Interviewer: The target is a DUF4440 domain-containing protein from Lysobacter.

Target sequence: MDTVALQAHLLELEQRLLQPATRASVAALDGLVADDFVEIASSGRAFGKDEVLTRLPREAGLFQYRIEDFSLRLLGAGLALATYRATIVDADAARPARHSLRSSLWRHEDAGWRMVFHQGTPIAADRD

Starting nanobody, numbered sequentially: EVQLQASGGGLVQAGGSLRLSCAASGRTSSIKETAWFRQAPGKEREFVTAIVLLTGRTSYTDSVKGRFTISRDNAKNTVYLEMNSLKPEDTAVYYCATSRAIWVNLPLPESYLDYWGQGTQVTVSS

Predicted structure:
Amino acid sequence: MDTVALQAHLLELEQRLLQPATRASVAALDGLVADDFVEIASSGRAFGKDEVLTRLPREAGLFQYRIEDFSLRLLGAGLALATYRATIVDADAARPARHSLRSSLWRHEDAGWRMVFHQGTPIAADRD
Amino acid sequence: EVQLQASGGGLVQAGGSLRLSCAASGRTSSIKETAWFRQAPGKEREFVTAIVLLTGRTSYTDSVKGRFTISRDNAKNTVYLEMNSLKPEDTAVYYCATSRAIWVNLPLPESYLDYWGQGTQVTVSS
Repeated sequence: MDTVALQAHLLELEQRLLQPATRASVAALDGLVADDFVEIASSGRAFGKDEVLTRLPREAGLFQYRIEDFSLRLLGAGLALATYRATIVDADAARPARHSLRSSLWRHEDAGWRMVFHQGTPIAADRD
Repeated sequence: EVQLQASGGGLVQAGGSLRLSCAASGRTSSIKETAWFRQAPGKEREFVTAIVLLTGRTSYTDSVKGRFTISRDNAKNTVYLEMNSLKPEDTAVYYCATSRAIWVNLPLPESYLDYWGQGTQVTVSS
């Protein structure tokens, strides 16, 4: 798979993880998140796959997610680093939009690509 | 920076078909997602469909699913809307619009689009 095709594929997986149906399904999450997954949340908390599988299906609320400047670097055979800017808008719009820079590491495994690492860094709103 | 030309509208009988085109010029490499909106007389402009140019991922409002197909030709910087099984309620001015970002989960809000084309009229007679 060439770099452009891989970028399209991993962007699709990032979007899939944000879909309400995916987030409500333990089986879908299990297929997209590596067993050794770690996230460093913007709150400063670190957590792994077990928390993803128990917490995300229980989360309520709808949000809109903007992905901008998605960039991919292939770091080695079967290992890719994705970076992008994210904006999160809650459906009720009572909360201000939240902006962050994001990074994800993806690893190719037997059943497909799985996310190994994710980190969000909060930022101030960007003006275009 | 980006100019969009929507074309292909016209008058058609119910059950008929039309193909709309949205040709982009200028800084076309900045375009990440293209959408079609429509506005019927006396109504607010509404989302119809969108396509993410890199991935080809599409979304459709419920009333057009199965009847409309959005597609892209990245080499020509053009997005198409194939409209089949047209109904009188599809009568509207159709607008294409683009974003430098990709939007997920909710219908694409028109306030988030960066550039808009002039509309093309679609009229479906009974």

Designer: Every structure and outcome here is computed, with no lab measurement behind it.

Interviewer: What would you expect from L54M with T55Y in the binder?

Designer: Weaker binding, likely. In CDR2, the binder's Leu54 and Thr55 rest on a target helix, covering Gln7, Ala8 and Leu11. The mutant has no reliable pose, so crowding by the large tyrosine is only a guess.

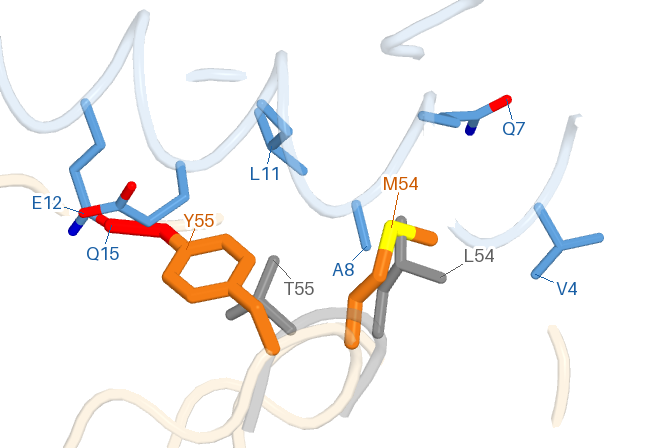
L54M and T55Y near target Gln7, Ala8 and Leu11, with old side chains gray, new ones orange and target residues blue. These views use one predicted model apiece and draw its polar contacts as dashes; the description keeps to bonds found in a majority of the models.

Interviewer: True or false: L54F alone binds less tightly than the parent sequence.

Designer: True, it is predicted to bind less tightly. Leucine fits against target Gln7 and Ala8, and a rigid ring may not, though the mutant's placement is too uncertain to tell.

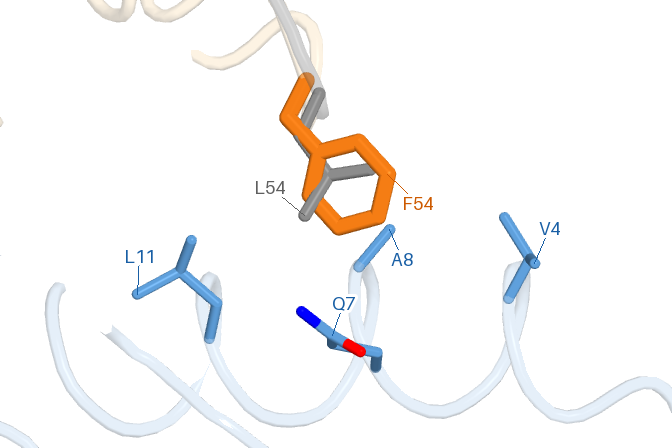
L54F beside target Val4, Gln7, Ala8 and Leu11.

Interviewer: How does P109A, in CDR3, affect complex formation?

Designer: It is predicted to leave it about unchanged. The binder's Pro109 touches target Gln64, while alanine makes no lasting contact, so that touch seems dispensable. We keep the starting sequence.

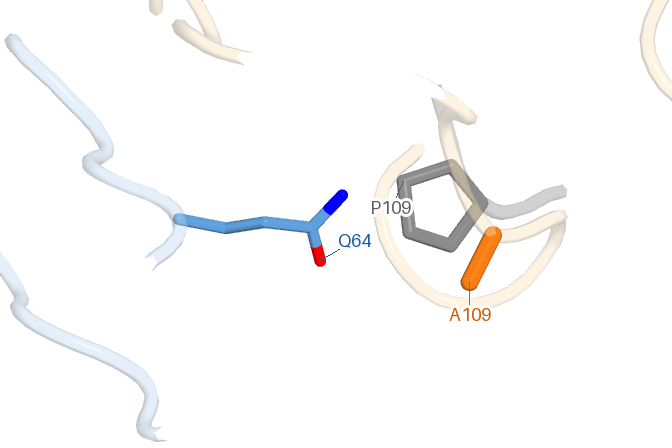
P109A near target Gln64.

Interviewer: Which binds more tightly, the I102L and P107K mutant or the parent sequence?

Designer: The parent sequence, by a wide predicted margin. The binder's Ile102 lies against target Leu11 and pairs backbones with Ile67, while Pro107's backbone hydrogen-bonds to target Gln64. Losing isoleucine's shape or proline's stiffness could unsettle CDR3, but the mutant gives no dependable pose.

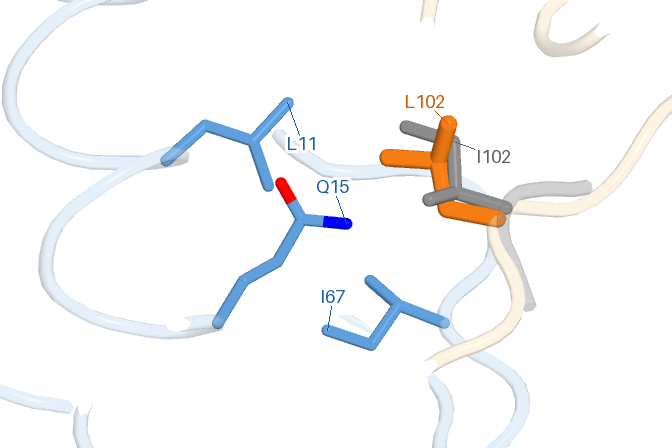
I102L among target Leu11, Gln15 and Ile67.

Interviewer: Does the binder do better with R100S and N105F?

Designer: No, it is predicted to do worse. The binder's Arg100 touches target Asp128, and Asn105 hydrogen-bonds to the backbone of target Leu18. Neither new side chain can be placed with confidence, so the cause stays open.

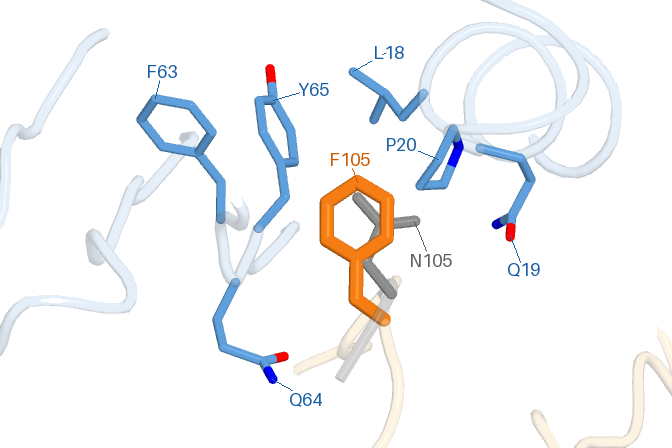
N105F near target Leu18, Pro20 and Gln64.

Interviewer: What would you expect from R100Q with V104T?

Designer: Weaker binding, probably, and again the pose is uncertain. The binder's Val104 nestles against target Gln15 and Leu18 and pairs backbones with Tyr65. Threonine may put a hydroxyl where a methyl fits better, but the two mutations aren't separated here.

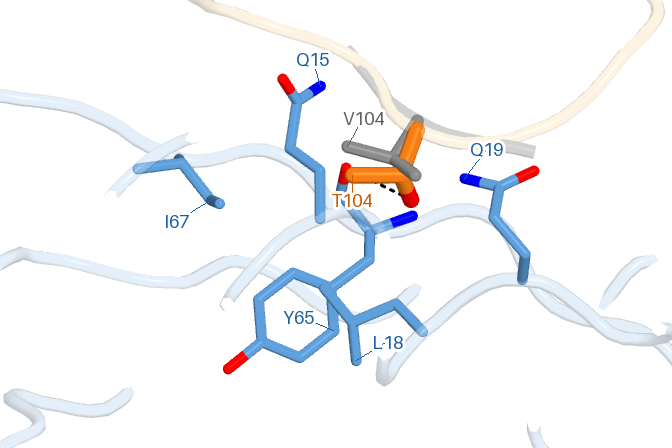
V104T among target Gln15, Leu18 and Tyr65.

Interviewer: True or false: T55S with N105P binds less tightly than the parent sequence.

Designer: False; it is predicted to bind far more tightly, and becomes the parent sequence. Where Thr55 touched target Ala8 and Leu11, Ser55 meets Leu11 and Glu12 and hydrogen-bonds to Gln15. Pro105 gives up the bond to target Leu18, but lies against Pro20 and Gln64, bonding to the latter through its backbone. The binder's Val52, Leu54 and Arg57 also gain helix contacts, suggesting a closer seat for CDR2.

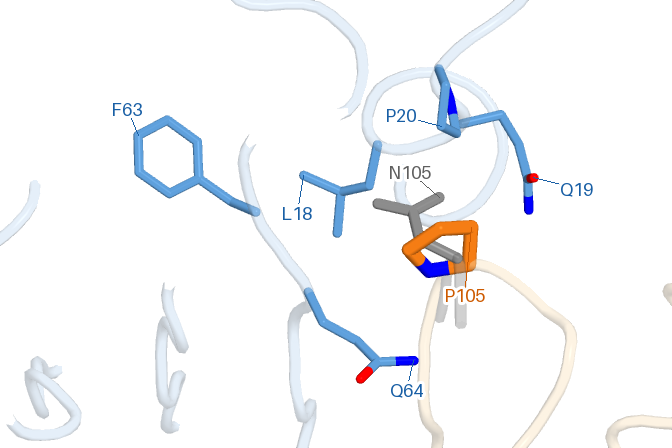
N105P near target Leu18, Pro20 and Gln64.

Interviewer: What do P105N and E110D do to complex formation?

Designer: It is predicted to be disfavoured. Asn105 bonds to the backbones of target Leu18 and Phe63 and still reaches Pro20 and Gln64, while binder position 110 makes no stable contact either way. The contacts don't explain the loss: extra hydrogen bonds need not mean a better design.

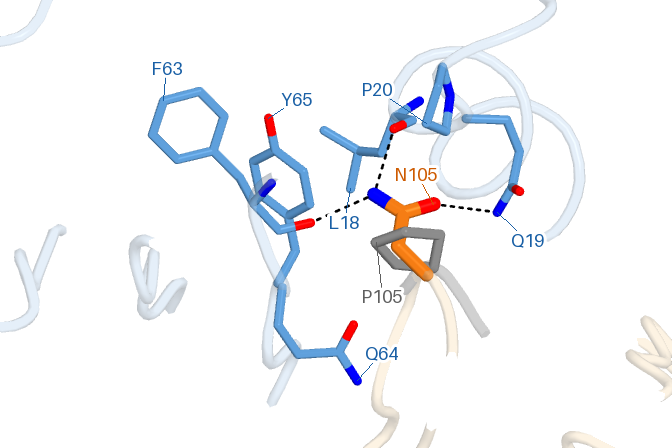
P105N near target Leu18, Pro20, Phe63 and Gln64.

Interviewer: Compare W103Y plus P105L with the parent sequence: which binds more tightly?

Designer: The mutant, as modelled, so both mutations carry forward. Trp103 leaned on target Arg66; Tyr103 also hydrogen-bonds to it and touches Gln64. Leu105 retains proline's contacts and extends to target Leu62 and Phe63. Either the new bond or the broader nonpolar contact could be responsible.

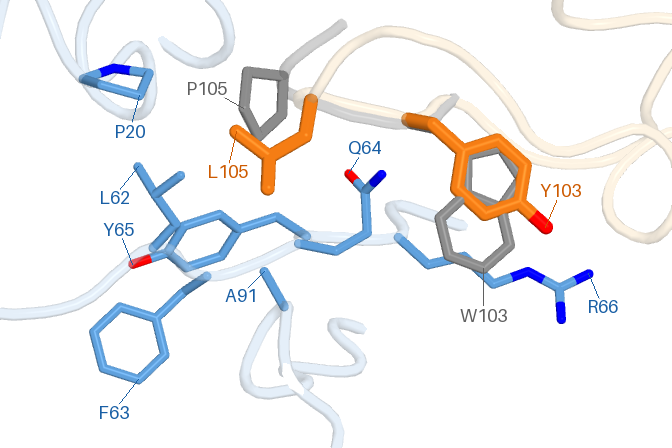
W103Y and P105L near target Pro20, Leu62, Phe63, Gln64 and Arg66.

Interviewer: Is binding better with R100L and I102F?

Designer: No, it is predicted to be far worse. Leu100 removes a positive charge close to target Arg66. Phe102 keeps the backbone pairing with target Ile67, but the binder's Val52, Leu54 and Ser55 lose helix contacts. The ring may be pushing CDR2 away.

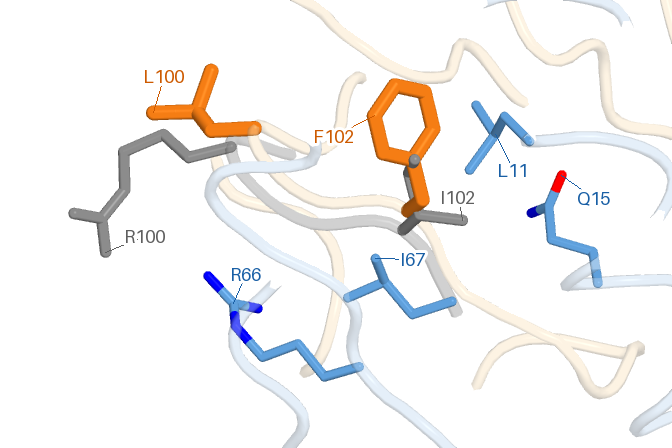
R100L and I102F near target Leu11, Gln15, Arg66 and Ile67.

Interviewer: What would you expect from L54K with Y103T?

Designer: Much weaker binding, likely, with no trustworthy pose. Lysine brings a charge to where Leu54 covers target Gln7, Ala8 and Leu11, and threonine is probably too short to replace Tyr103's bond to target Arg66. Either could hurt.

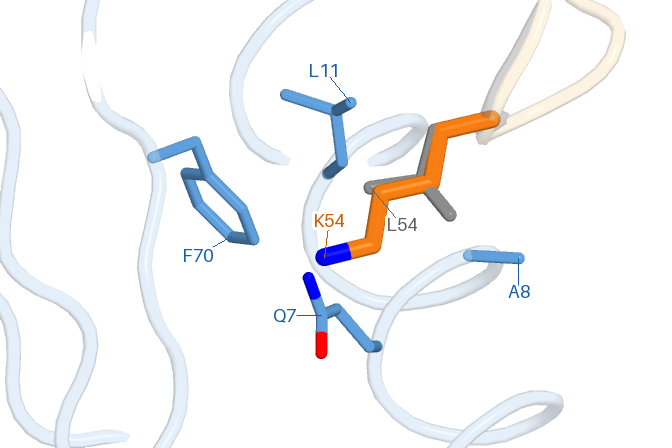
L54K, laid onto the earlier design's pose, near target Gln7, Ala8 and Leu11.

Interviewer: True or false: R100Q alone binds less tightly than the parent sequence.

Designer: False; tighter binding is predicted, and this is the new parent sequence. The binder's Arg100 sat near target Arg66, and neutral Gln100 holds no regular contact, so relief of charge repulsion is the likely reason. The earlier losses involving this position may have come from the accompanying mutations.

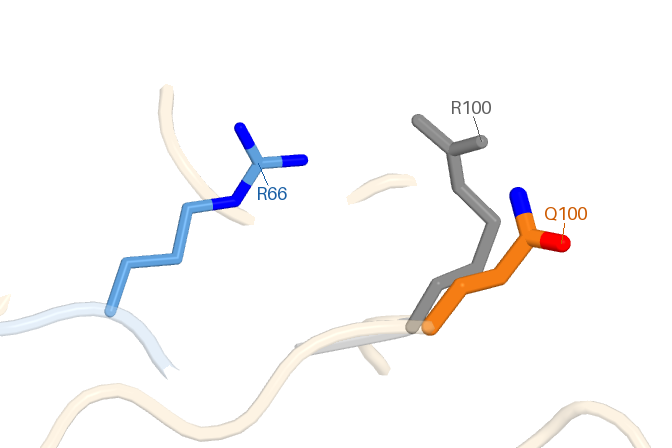
R100Q near target Arg66.

Interviewer: How does Y103F affect complex formation?

Designer: It is predicted to be strongly disfavoured. The ring still lies against target Gln64 and Arg66, but the hydrogen bond to Arg66 goes, as does the binder's Pro107 bond to Gln64. Only a hydroxyl is removed, so that group appears to matter greatly.

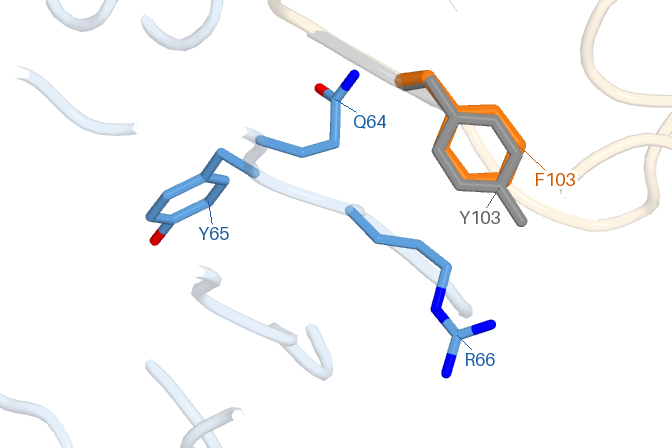
Y103F beside target Gln64, Tyr65 and Arg66.

Interviewer: Which binds more tightly, L105V or the parent sequence?

Designer: The parent sequence, by far, in the prediction. Leu105 now touches target Gln19, Leu62 and Gln64. Valine keeps the backbone bond to Gln64 but packs only against Pro20, and the binder's Pro107 loses its hold. Valine seems too short to reach across.

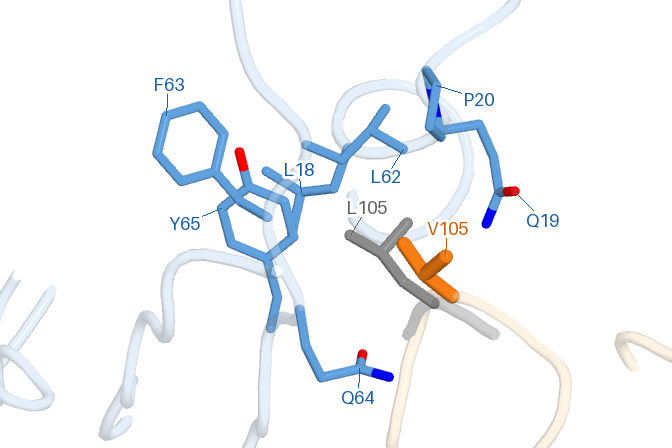
L105V among target Gln19, Pro20, Leu62 and Gln64.

Interviewer: Does I102F on its own improve binding?

Designer: No, the prediction is far worse. Like isoleucine, Phe102 contacts target Leu11 and Ile67, yet the binder's Val52 and Ser55 again lose helix contacts. This mutation is enough to do that by itself, which supports the idea that the ring is too bulky.

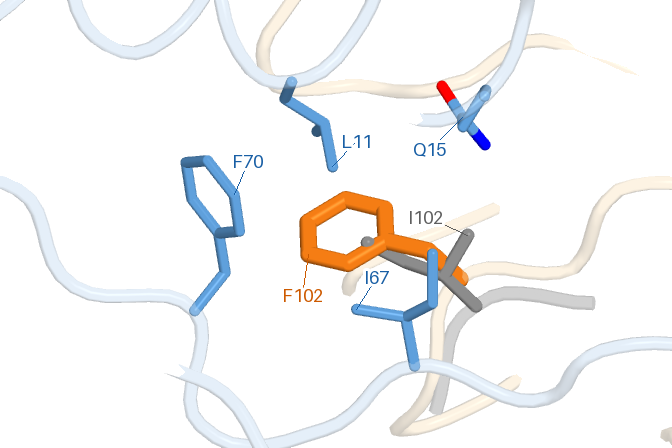
I102F among target Leu11, Gln15, Ile67 and Phe70.

Interviewer: What would you expect from L105E?

Designer: Much weaker binding, probably. Glutamate touches target Pro20 and Gln64, but loses Gln19, Leu62 and the backbone bond to Gln64. A charge with no partner presumably suits this largely nonpolar spot poorly.

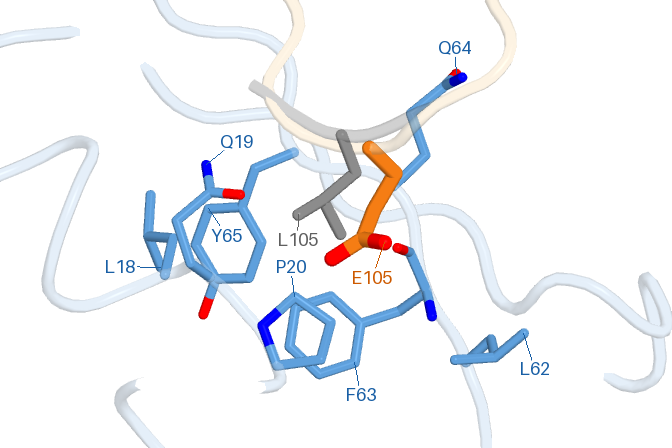
L105E among target Gln19, Pro20, Leu62 and Gln64.

Interviewer: True or false: S55H with L105I binds less tightly than the parent sequence.

Designer: True, far less tightly, as computed. His55 keeps serine's contacts and adds target Ala8, but the binder's Val52 and Arg57 lose contact with Gln15. Ile105 touches target Pro20 and Gln64, missing Gln19 and Leu62. Histidine's bulk or isoleucine's branching could be at fault.

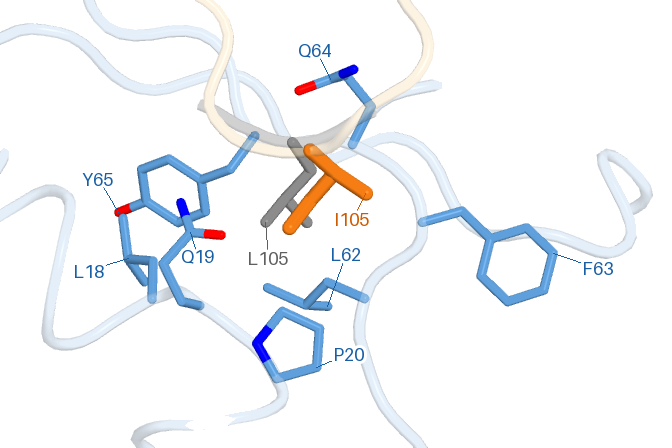
L105I among target Gln19, Pro20, Leu62 and Gln64.

Interviewer: What does S55T do to complex formation?

Designer: It is predicted to be strongly disfavoured. Threonine returns to target Ala8 and Leu11, losing Glu12 and the hydrogen bond to Gln15, and the binder's Val52 and Leu54 lose contacts too. One extra methyl apparently keeps CDR2 from settling in, which suggests serine contributed to the earlier gain.

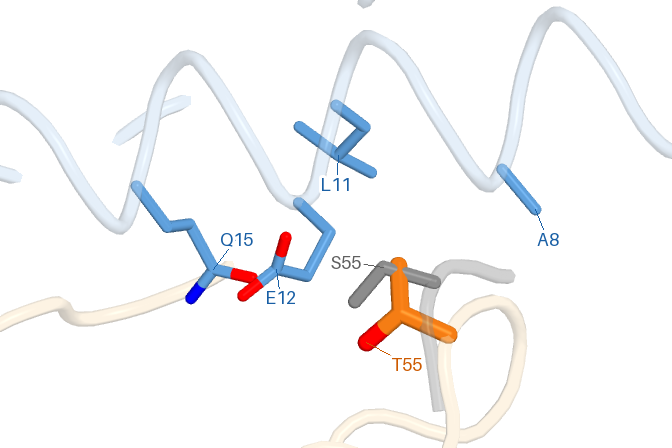
S55T beside target Ala8, Leu11, Glu12 and Gln15.

Interviewer: Which design is best overall?

Designer: The one carrying T55S, R100Q, W103Y and N105L relative to the start. It is predicted to bind far better, with a confidently modelled interface.

Final sequence: EVQLQASGGGLVQAGGSLRLSCAASGRTSSIKETAWFRQAPGKEREFVTAIVLLSGRTSYTDSVKGRFTISRDNAKNTVYLEMNSLKPEDTAVYYCATSQAIYVLLPLPESYLDYWGQGTQVTVSS

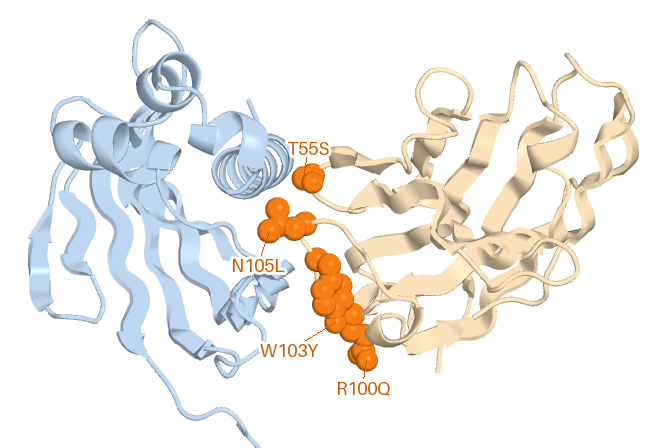
The final complex, with the target pale blue, the binder pale orange and side chains that differ from the start as orange spheres.

Interviewer: What does this target want from a binder?

Designer: The predictions favor a close fit to two surfaces. Against the target helix from Gln7 to Gln15, they favor leucine at binder position 54 and a small serine at 55 that bonds to Gln15, with Arg57 forming a salt bridge to Glu12.

Along the target strand, the binder's Ile102 and Val104 pair backbones with Ile67 and Tyr65, and Pro107's backbone bonds to Gln64. Binder position 103 does best with tyrosine, able to hydrogen-bond to Arg66, and 105 with leucine, reaching Gln19 and Leu62. Neutral glutamine suits 100, and Pro109 looks optional.

The predictions argue against phenylalanine at binder positions 54 and 102, threonine at 55, losing the hydroxyl at 103, valine or glutamate at 105, and a positive charge near target Arg66.